A tyrosine on one strand of the target, a phage head-tail adaptor from Aneurinibacillus, offers a binder both an aromatic ring to lie against and a hydroxyl for hydrogen bonding. The binder here is a 120-residue nanobody. All structures and outcomes are predictions, with no binding measurements behind them.

Target: MAEGTVIQPRYLDVIRDAADAAVAKSLVTINGEQKEFPIYRTLVDGYKIRKYIYIQNDTGHITNAVLLDHTGNQLAIKTHNVQKGTDGFVICFELEIKLEVK

Starting nanobody: QVQLQESGGGLVQAGGSLRLSCAASGSLSSFIGVGWYRQAPGKQRELVAHSVGRTRKDYADSVKGRFTISRDNAKNTVYLQMNSLKPEDTAVYYCNADRFTADDDFDDYWGQGTQVTVSS

Computed backbone of the complex, before any changes:
């Protein structure tokens, strides 16, 4: 008879909700300077979390985007190499919550 | 102030197609995000498709490759093309749109829903 740890859905629900709540804002590097942007929208699909940042009017070279927690710690970093013109630009952090038993 | 009205729902056999429309009473060009959600009996409302800006579209894994969201700002209409429909797609489908109103805030608008029923 095989035995093992089985992760229940509630445990993943708790972790997903905590991961969502940890994100306070973003920093985007445009033309070599960091600028803060709010989280425009969060979409959740099961244990996938999408955090969207929308840059409307800024123009220039986007090289980096970072999600920050409420105390300014980095949670996720995404590299870019985009020359943004006058059209709006969307940055999306797509995260999937998984828990493995070792 | 903005009203969203869905249409195009109905009864369809599995494997079939439907195209949902969502007419906005105001200008869709002022909205950043548009989307479709669905709610089946006894279940929570779930994301189906979301479009942000001009280029970003995201889909629930359950519909990816079968459903396509689009919008026509000139007609103030959001569409959901649903192909290869399955009985599991049976639900009330809701249109959603959002836009900024002030720093860090935005309005969120919902339609009243349209029923899609997929028979086996």
């Amino acid at each position: 008879m095989a035995e093992g740890t089985v992760i229940q859905p509630r445990y993943l629900d708790v972790i997903r909700d905590a991961a969502d709540a940890a994100v306070a804002k973003s920093l985007v590097t445009i033309n070599g300077e960091q600028k803060e942007f709010p989280i425009y929208r969060t979409l959740v699909d099961g244990y996938k979390i999408r955090k969207y940042i929308y840059i409307q009017n800024d123009t220039g070279h986007i090289t980096n985007a970072v999600l920050l927690d409420h105390t300014g710690n980095q949670l996720a970093i995404k590299t870019h190499n985009v020359q943004k013109g006058t059209d709006g630009f969307v940055i999306c952090f797509e995260l999937e919550i998984k828990l493995e038993v070792k | 102030q903005v009203q969203l009205q869905e249409s195009g729902g109905g009864l369809v056999q599995a494997g079939g197609s439907l195209r949902l429309s969502c007419a906005a009473s105001g200008s869709l060009s002022s909205f950043i995000g548009v989307g479709w959600y669905r709610q089946a009996p006894g279940k929570q409302r779930e994301l189906v498709a979301h479009s942000v800006g001009r280029t970003r579209k995201d889909y629930a894994d359950s519909v990816k490759g079968r459903f396509t969201i689009s919008r026509d700002n000139a007609k103030n209409t959001v569409y959901l093309q649903m192909n290869s429909l399955k009985p599991e797609d049976t639900a009330v489908y809701y249109c959603n749109a959002d836009r900024f109103t002030a720093d860090d805030d935005f309005d969120d608008y919902w339609g009243q829903g349209t029923q899609v029923t997929v028979s086996s």

Residues are numbered sequentially along each chain, without an antibody numbering scheme, which makes that tyrosine the target's Tyr40. Every edit is in the binder, and each mutant is built on and compared with the best design so far, initially the starting nanobody.

## Mutant 1

Problem: What happens when G33T adds a side chain in CDR1?

Solution: G33T ranks worse and is dropped. Gly33 hydrogen bonds to target Tyr40 through its backbone; threonine also bonds to Tyr40 and leans on target Arg41. However, binder Asp108 loses its salt bridge to that arginine, which suggests that the branched side chain disturbs its surroundings.

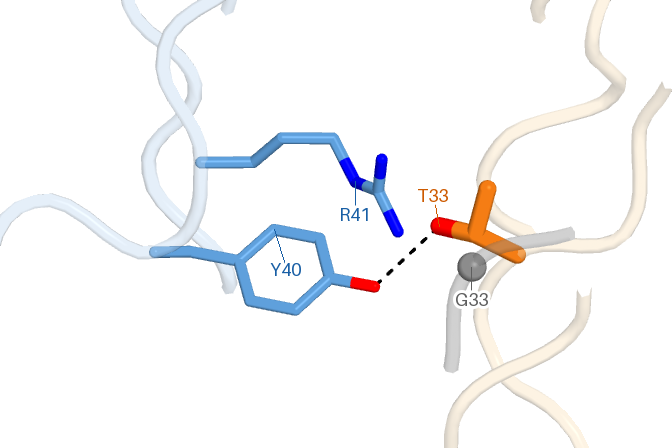
G33T beside target Tyr40 and Arg41, with the old side chain gray, the new one orange and target residues blue. In every panel, a dashed line is a polar contact in that particular model; the description keeps to bonds found in a majority of the models.

## Mutant 2

Problem: How does F100M, trading a CDR3 ring for a flexible chain, fare?

Solution: F100M ranks about the same and is not kept. Phe100 rests against target Tyr40 and Tyr54, whereas methionine only grazes Tyr54 and Gln56. The contacts do not explain why this loss costs so little.

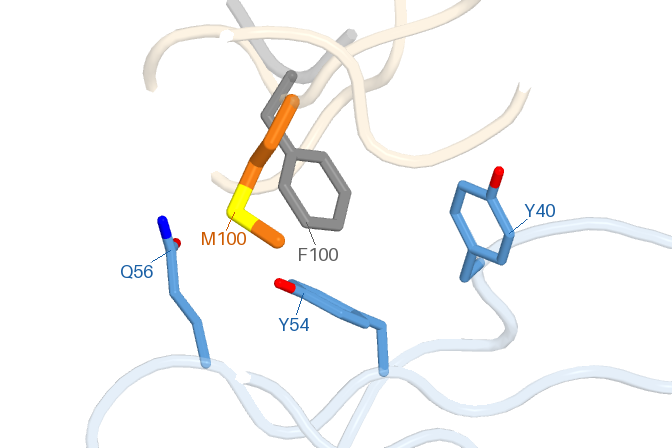
F100M with target Tyr40, Tyr54 and Gln56.

## Mutant 3

Problem: What follows when D58I removes a charge from CDR2?

Solution: D58I ranks better and is carried forward. The binder's aspartate forms a salt bridge with target Arg50 and a hydrogen bond with Tyr52, but lies near the target's like-charged Glu94. Isoleucine instead settles against target Leu43 and Tyr52. The pose shifts, and binder His50 takes over from Gly33 in bonding to target Tyr40. Nonpolar packing and relief from repulsion plausibly outweigh the lost polar bonds.

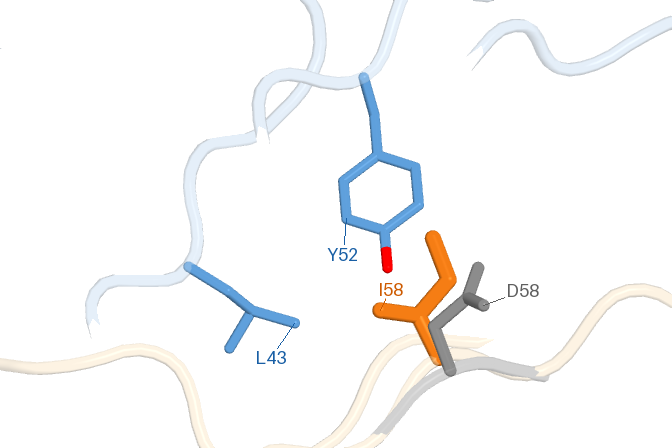
D58I with target Leu43 and Tyr52, the old binder laid onto the new pose.

## Mutant 4

Problem: What does D103P do in CDR3?

Solution: With D103P the design ranks far worse, so aspartate stays. Asp103 forms a salt bridge with target Lys35, though it lies near the target's own Asp58; proline merely brushes target Pro38. Binder Asp104 also loses its hold on target Lys35 and Phe37, so proline's restricted backbone may be reshaping the loop.

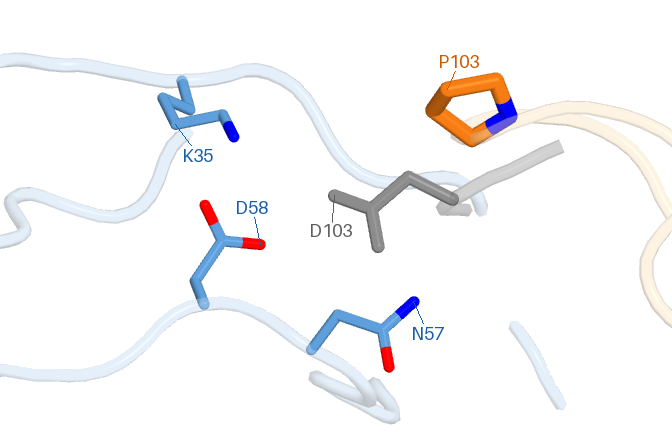
D103P with target Lys35, Asn57 and Asp58.

## Mutant 5

Problem: How does V52I+I58D+D104N, spanning CDR2 and CDR3, compare?

Solution: V52I+I58D+D104N ranks worse and is set aside. Ile52 keeps valine's contact with target Tyr40 but exchanges Tyr54 for Tyr52 and Val90. The restored aspartate leaves target Leu43 and pairs with Arg50 again, while Asn104 gives up target Lys35 and Phe37 for Pro38. The pose shifts and several starting contacts return. Undoing D58I is a plausible cause, though the other edits may contribute.

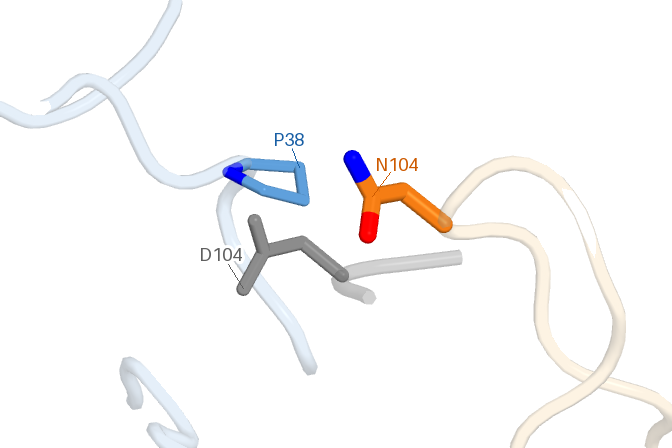
D104N with target Pro38, the old binder laid onto the new pose.

## Mutant 6

Problem: I32L moves a side-chain branch in CDR1. With what result?

Solution: I32L ranks far worse and is not adopted. Isoleucine lies against target Tyr54 and Gln56, and leucine against Tyr40 and Tyr54. Meanwhile binder Phe100 comes off target Tyr40, and binder His50 off target Arg41. The two isomers are similarly hydrophobic, so the cost probably comes from shape and its effect on nearby packing.

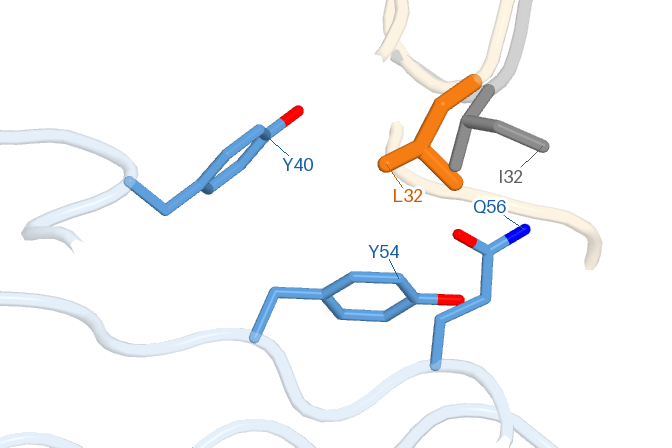
I32L with target Tyr40, Tyr54 and Gln56.

## Mutant 7

Problem: What comes of H50E+Y59S+F106Y, in CDR2 and CDR3?

Solution: H50E+Y59S+F106Y ranks far worse and is discarded. Beforehand, binder His50 and Phe106 both touch target Tyr40, with the histidine also reaching Arg41, and the backbone of binder Tyr59 bonds to target Arg50. The mutant cannot be placed reliably on the target, so its contacts are unknown and no single edit can be blamed.

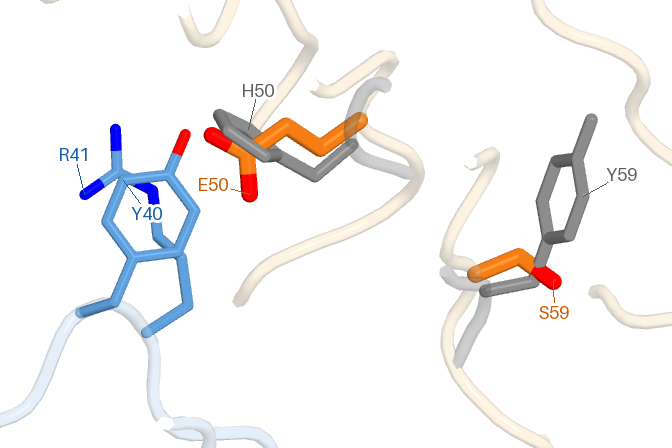
H50E+Y59S with target Tyr40 and Arg41, the mutant laid onto the earlier pose.

## Mutant 8

Problem: Where does I32Q+G53T+I58W, in CDR1 and CDR2, rank?

Solution: I32Q+G53T+I58W ranks far worse and goes no further. It replaces the isoleucines that cover target Tyr54, Gln56, Leu43 and Tyr52, along with a glycine that skims Tyr54. Added polarity or bulk could spoil the fit, but no dependable pose emerges to test either idea.

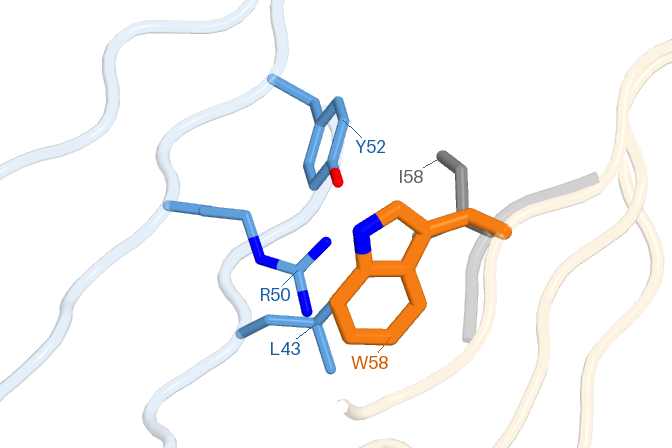
I58W with target Leu43, Arg50 and Tyr52, the mutant laid onto the earlier pose.

## Mutant 9

Problem: G33S+G53L+F100Y enlarges a residue in each CDR. What is the effect?

Solution: G33S+G53L+F100Y leaves the ranking about level and is not kept. Both glycines make only faint contact; in their place, serine hydrogen bonds to target Tyr40 and leucine just reaches target Val90. Tyr100 retains target Tyr54 and Gln56 but loses Tyr40. In the shifted pose, gains and losses seem to cancel.

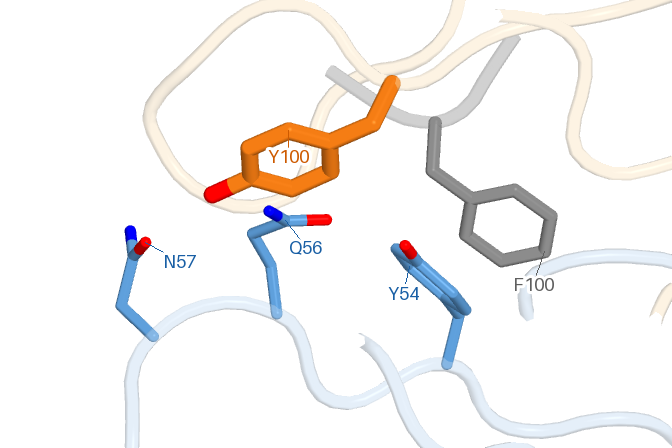
F100Y with target Tyr54, Gln56 and Asn57, the old binder laid onto the new pose.

## Mutant 10

Problem: How does I32L+R56I+D104N, one edit per CDR, fare?

Solution: I32L+R56I+D104N ranks better, and all three edits join D58I in the best design so far. Binder Arg56 touches target Val90, whereas isoleucine reaches both Val90 and Tyr54. Leu32 now preserves the contacts with target Tyr54 and Gln56. Asn104 stays on target Phe37, shedding both a salt bridge to Lys35 and a repulsion from the target's Asp58. Since I32L does badly alone, the wider nonpolar contact of Ile56 is an attractive explanation, but R56I is not tested by itself.

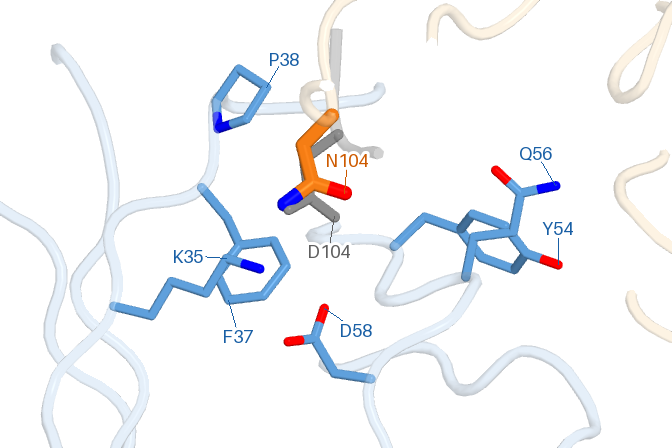
D104N with target Lys35, Phe37, Pro38, Tyr54, Gln56 and Asp58.

## Mutant 11

Problem: What happens when I58N puts a small amide in CDR2?

Solution: I58N ranks far worse, so isoleucine remains. Packing against target Tyr52 gives way to a hydrogen bond with it and a contact with Leu43. Binder Val52 and Ile56 both lose target Tyr54, and in this setting the new bond apparently cannot repay the lost packing.

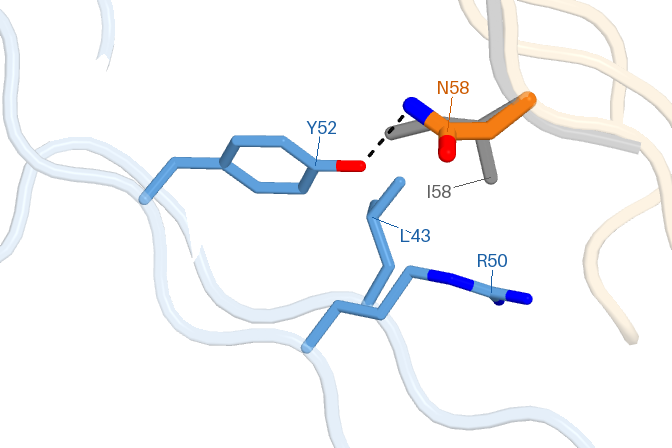
I58N with target Leu43, Arg50 and Tyr52, the old binder laid onto the new pose.

## Mutant 12

Problem: What does H50Y+Y59V+D108S do across CDR2 and CDR3?

Solution: H50Y+Y59V+D108S ranks far worse and is dropped. The new tyrosine bonds to target Arg41 but lacks histidine's hold on Tyr40. Val59 loses the backbone bond to target Arg50, and Ser108 loses the salt bridge to target Arg41. Several polar links vanish together, so their separate costs are unknown.

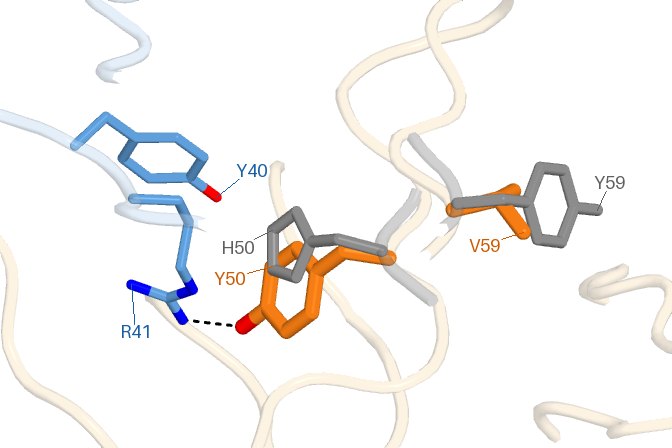
H50Y+Y59V with target Tyr40 and Arg41.

## Mutant 13

Problem: How does the longer amide of I58Q fare in CDR2?

Solution: The I58Q design ranks far worse and is rejected. Isoleucine touches only target Tyr52, while glutamine lies against and hydrogen bonds to both Tyr52 and Arg50. Yet the pose shifts, and binder His50 lets go of target Tyr40. Richer local contacts may come at the expense of the wider fit.

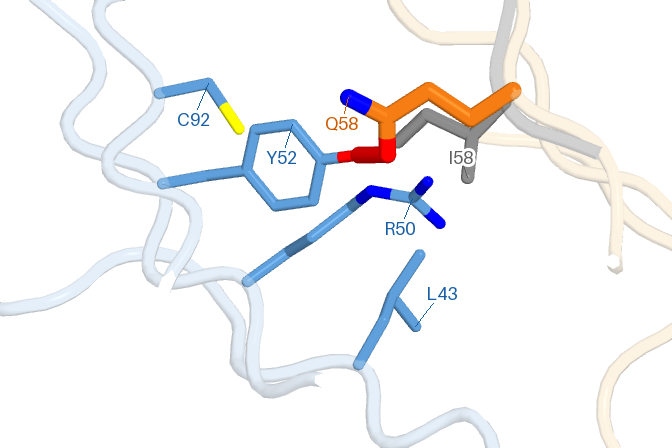
I58Q with target Leu43, Arg50, Tyr52 and Cys92, the old binder laid onto the new pose.

## Mutant 14

Problem: What results from V52I+I58N+F100M in CDR2 and CDR3?

Solution: V52I+I58N+F100M ranks about the same, leaving the best design so far in place. Asn58 keeps the packing on target Tyr52, adds Leu43, and hydrogen bonds to Arg50 and Tyr52. Ile52 swaps target Tyr54 for Tyr52 and Val90, and Met100 loses target Tyr40. The companion edits evidently offset the cost of I58N, perhaps because Ile52 helps cover the target's Tyr52, although their roles are not separated.

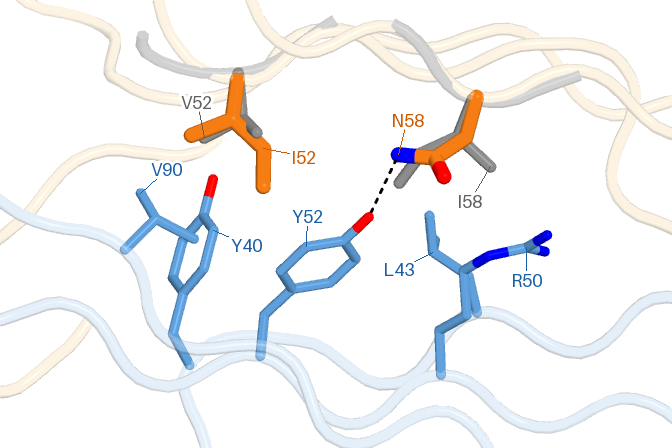
V52I+I58N with target Tyr40, Leu43, Arg50, Tyr52 and Val90, the old binder laid onto the new pose.

## Mutant 15

Problem: What changes when D108E lengthens an acid in CDR3?

Solution: D108E ranks about level and is not taken up. Either acid forms the salt bridge with target Arg41, suggesting that charge matters more here than exact length.

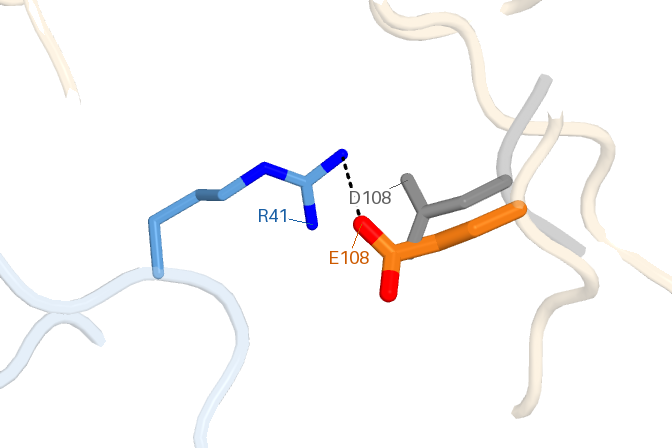
D108E with target Arg41.

## Mutant 16

Problem: How does Y59H, a smaller ring in CDR2, compare?

Solution: Y59H ranks worse, and tyrosine stays. The backbone bond to target Arg50 survives. Farther away, binder His50 gains a bond to target Arg41 and binder Phe100 loses target Gln56, but these changes do not clearly explain the drop.

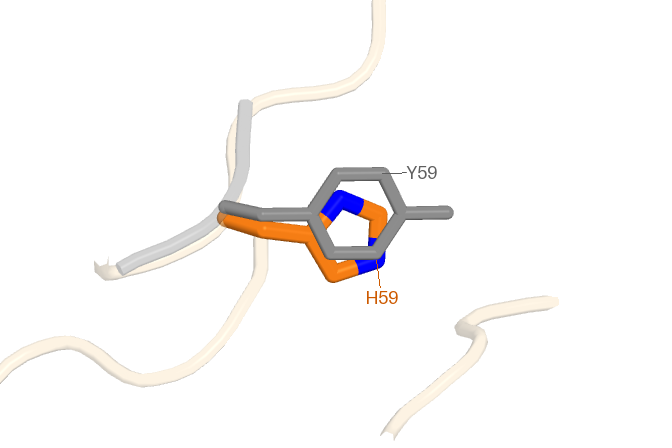
Y59H, with no target residue near enough to be drawn.

## What the predictions favor

The overall best is mutant 10, carrying I32L+R56I+D58I+D104N. It ranks far better than the starting nanobody, and its interface is predicted with moderate confidence.

Final nanobody: QVQLQESGGGLVQAGGSLRLSCAASGSLSSFLGVGWYRQAPGKQRELVAHSVGRTIKIYADSVKGRFTISRDNAKNTVYLQMNSLKPEDTAVYYCNADRFTADNDFDDYWGQGTQVTVSS

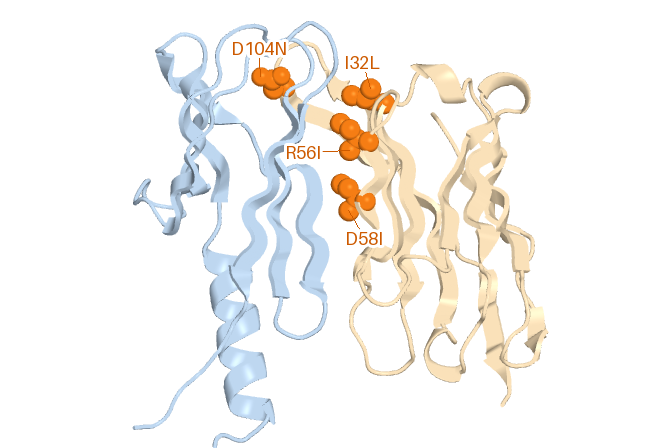
The final complex, with the target pale blue, the binder pale orange and side chains that differ from the start as orange spheres.

The predictions favor aliphatic side chains over the target's strand tyrosines. Binder Leu32, Val52 and Ile56 gather around target Tyr54, and binder Ile58 covers target Tyr52. Isoleucine at binder position 58 has the clearest support, outranking aspartate, asparagine and glutamine in single edits. Context matters, however: leucine at 32 and asparagine at 58 each do badly alone yet are tolerated with other edits.

Around this patch, the favored design surrounds target Tyr40 with binder His50, Asp98, Phe100 and Phe106, although methionine also serves at 100. It meets target Arg41 with binder Asn96, Asp98 and an acid of either length at 108. At the edges, binder Tyr59 and Asp61 hold target Arg50, and binder Asn104 rests on target Phe37.

The predictions argue against threonine at binder position 33, proline at 103, histidine at 59, and combined edits that replace both His50 and Tyr59. They favor keeping the existing polar links and extending nonpolar cover, without trading that cover for an extra hydrogen bond.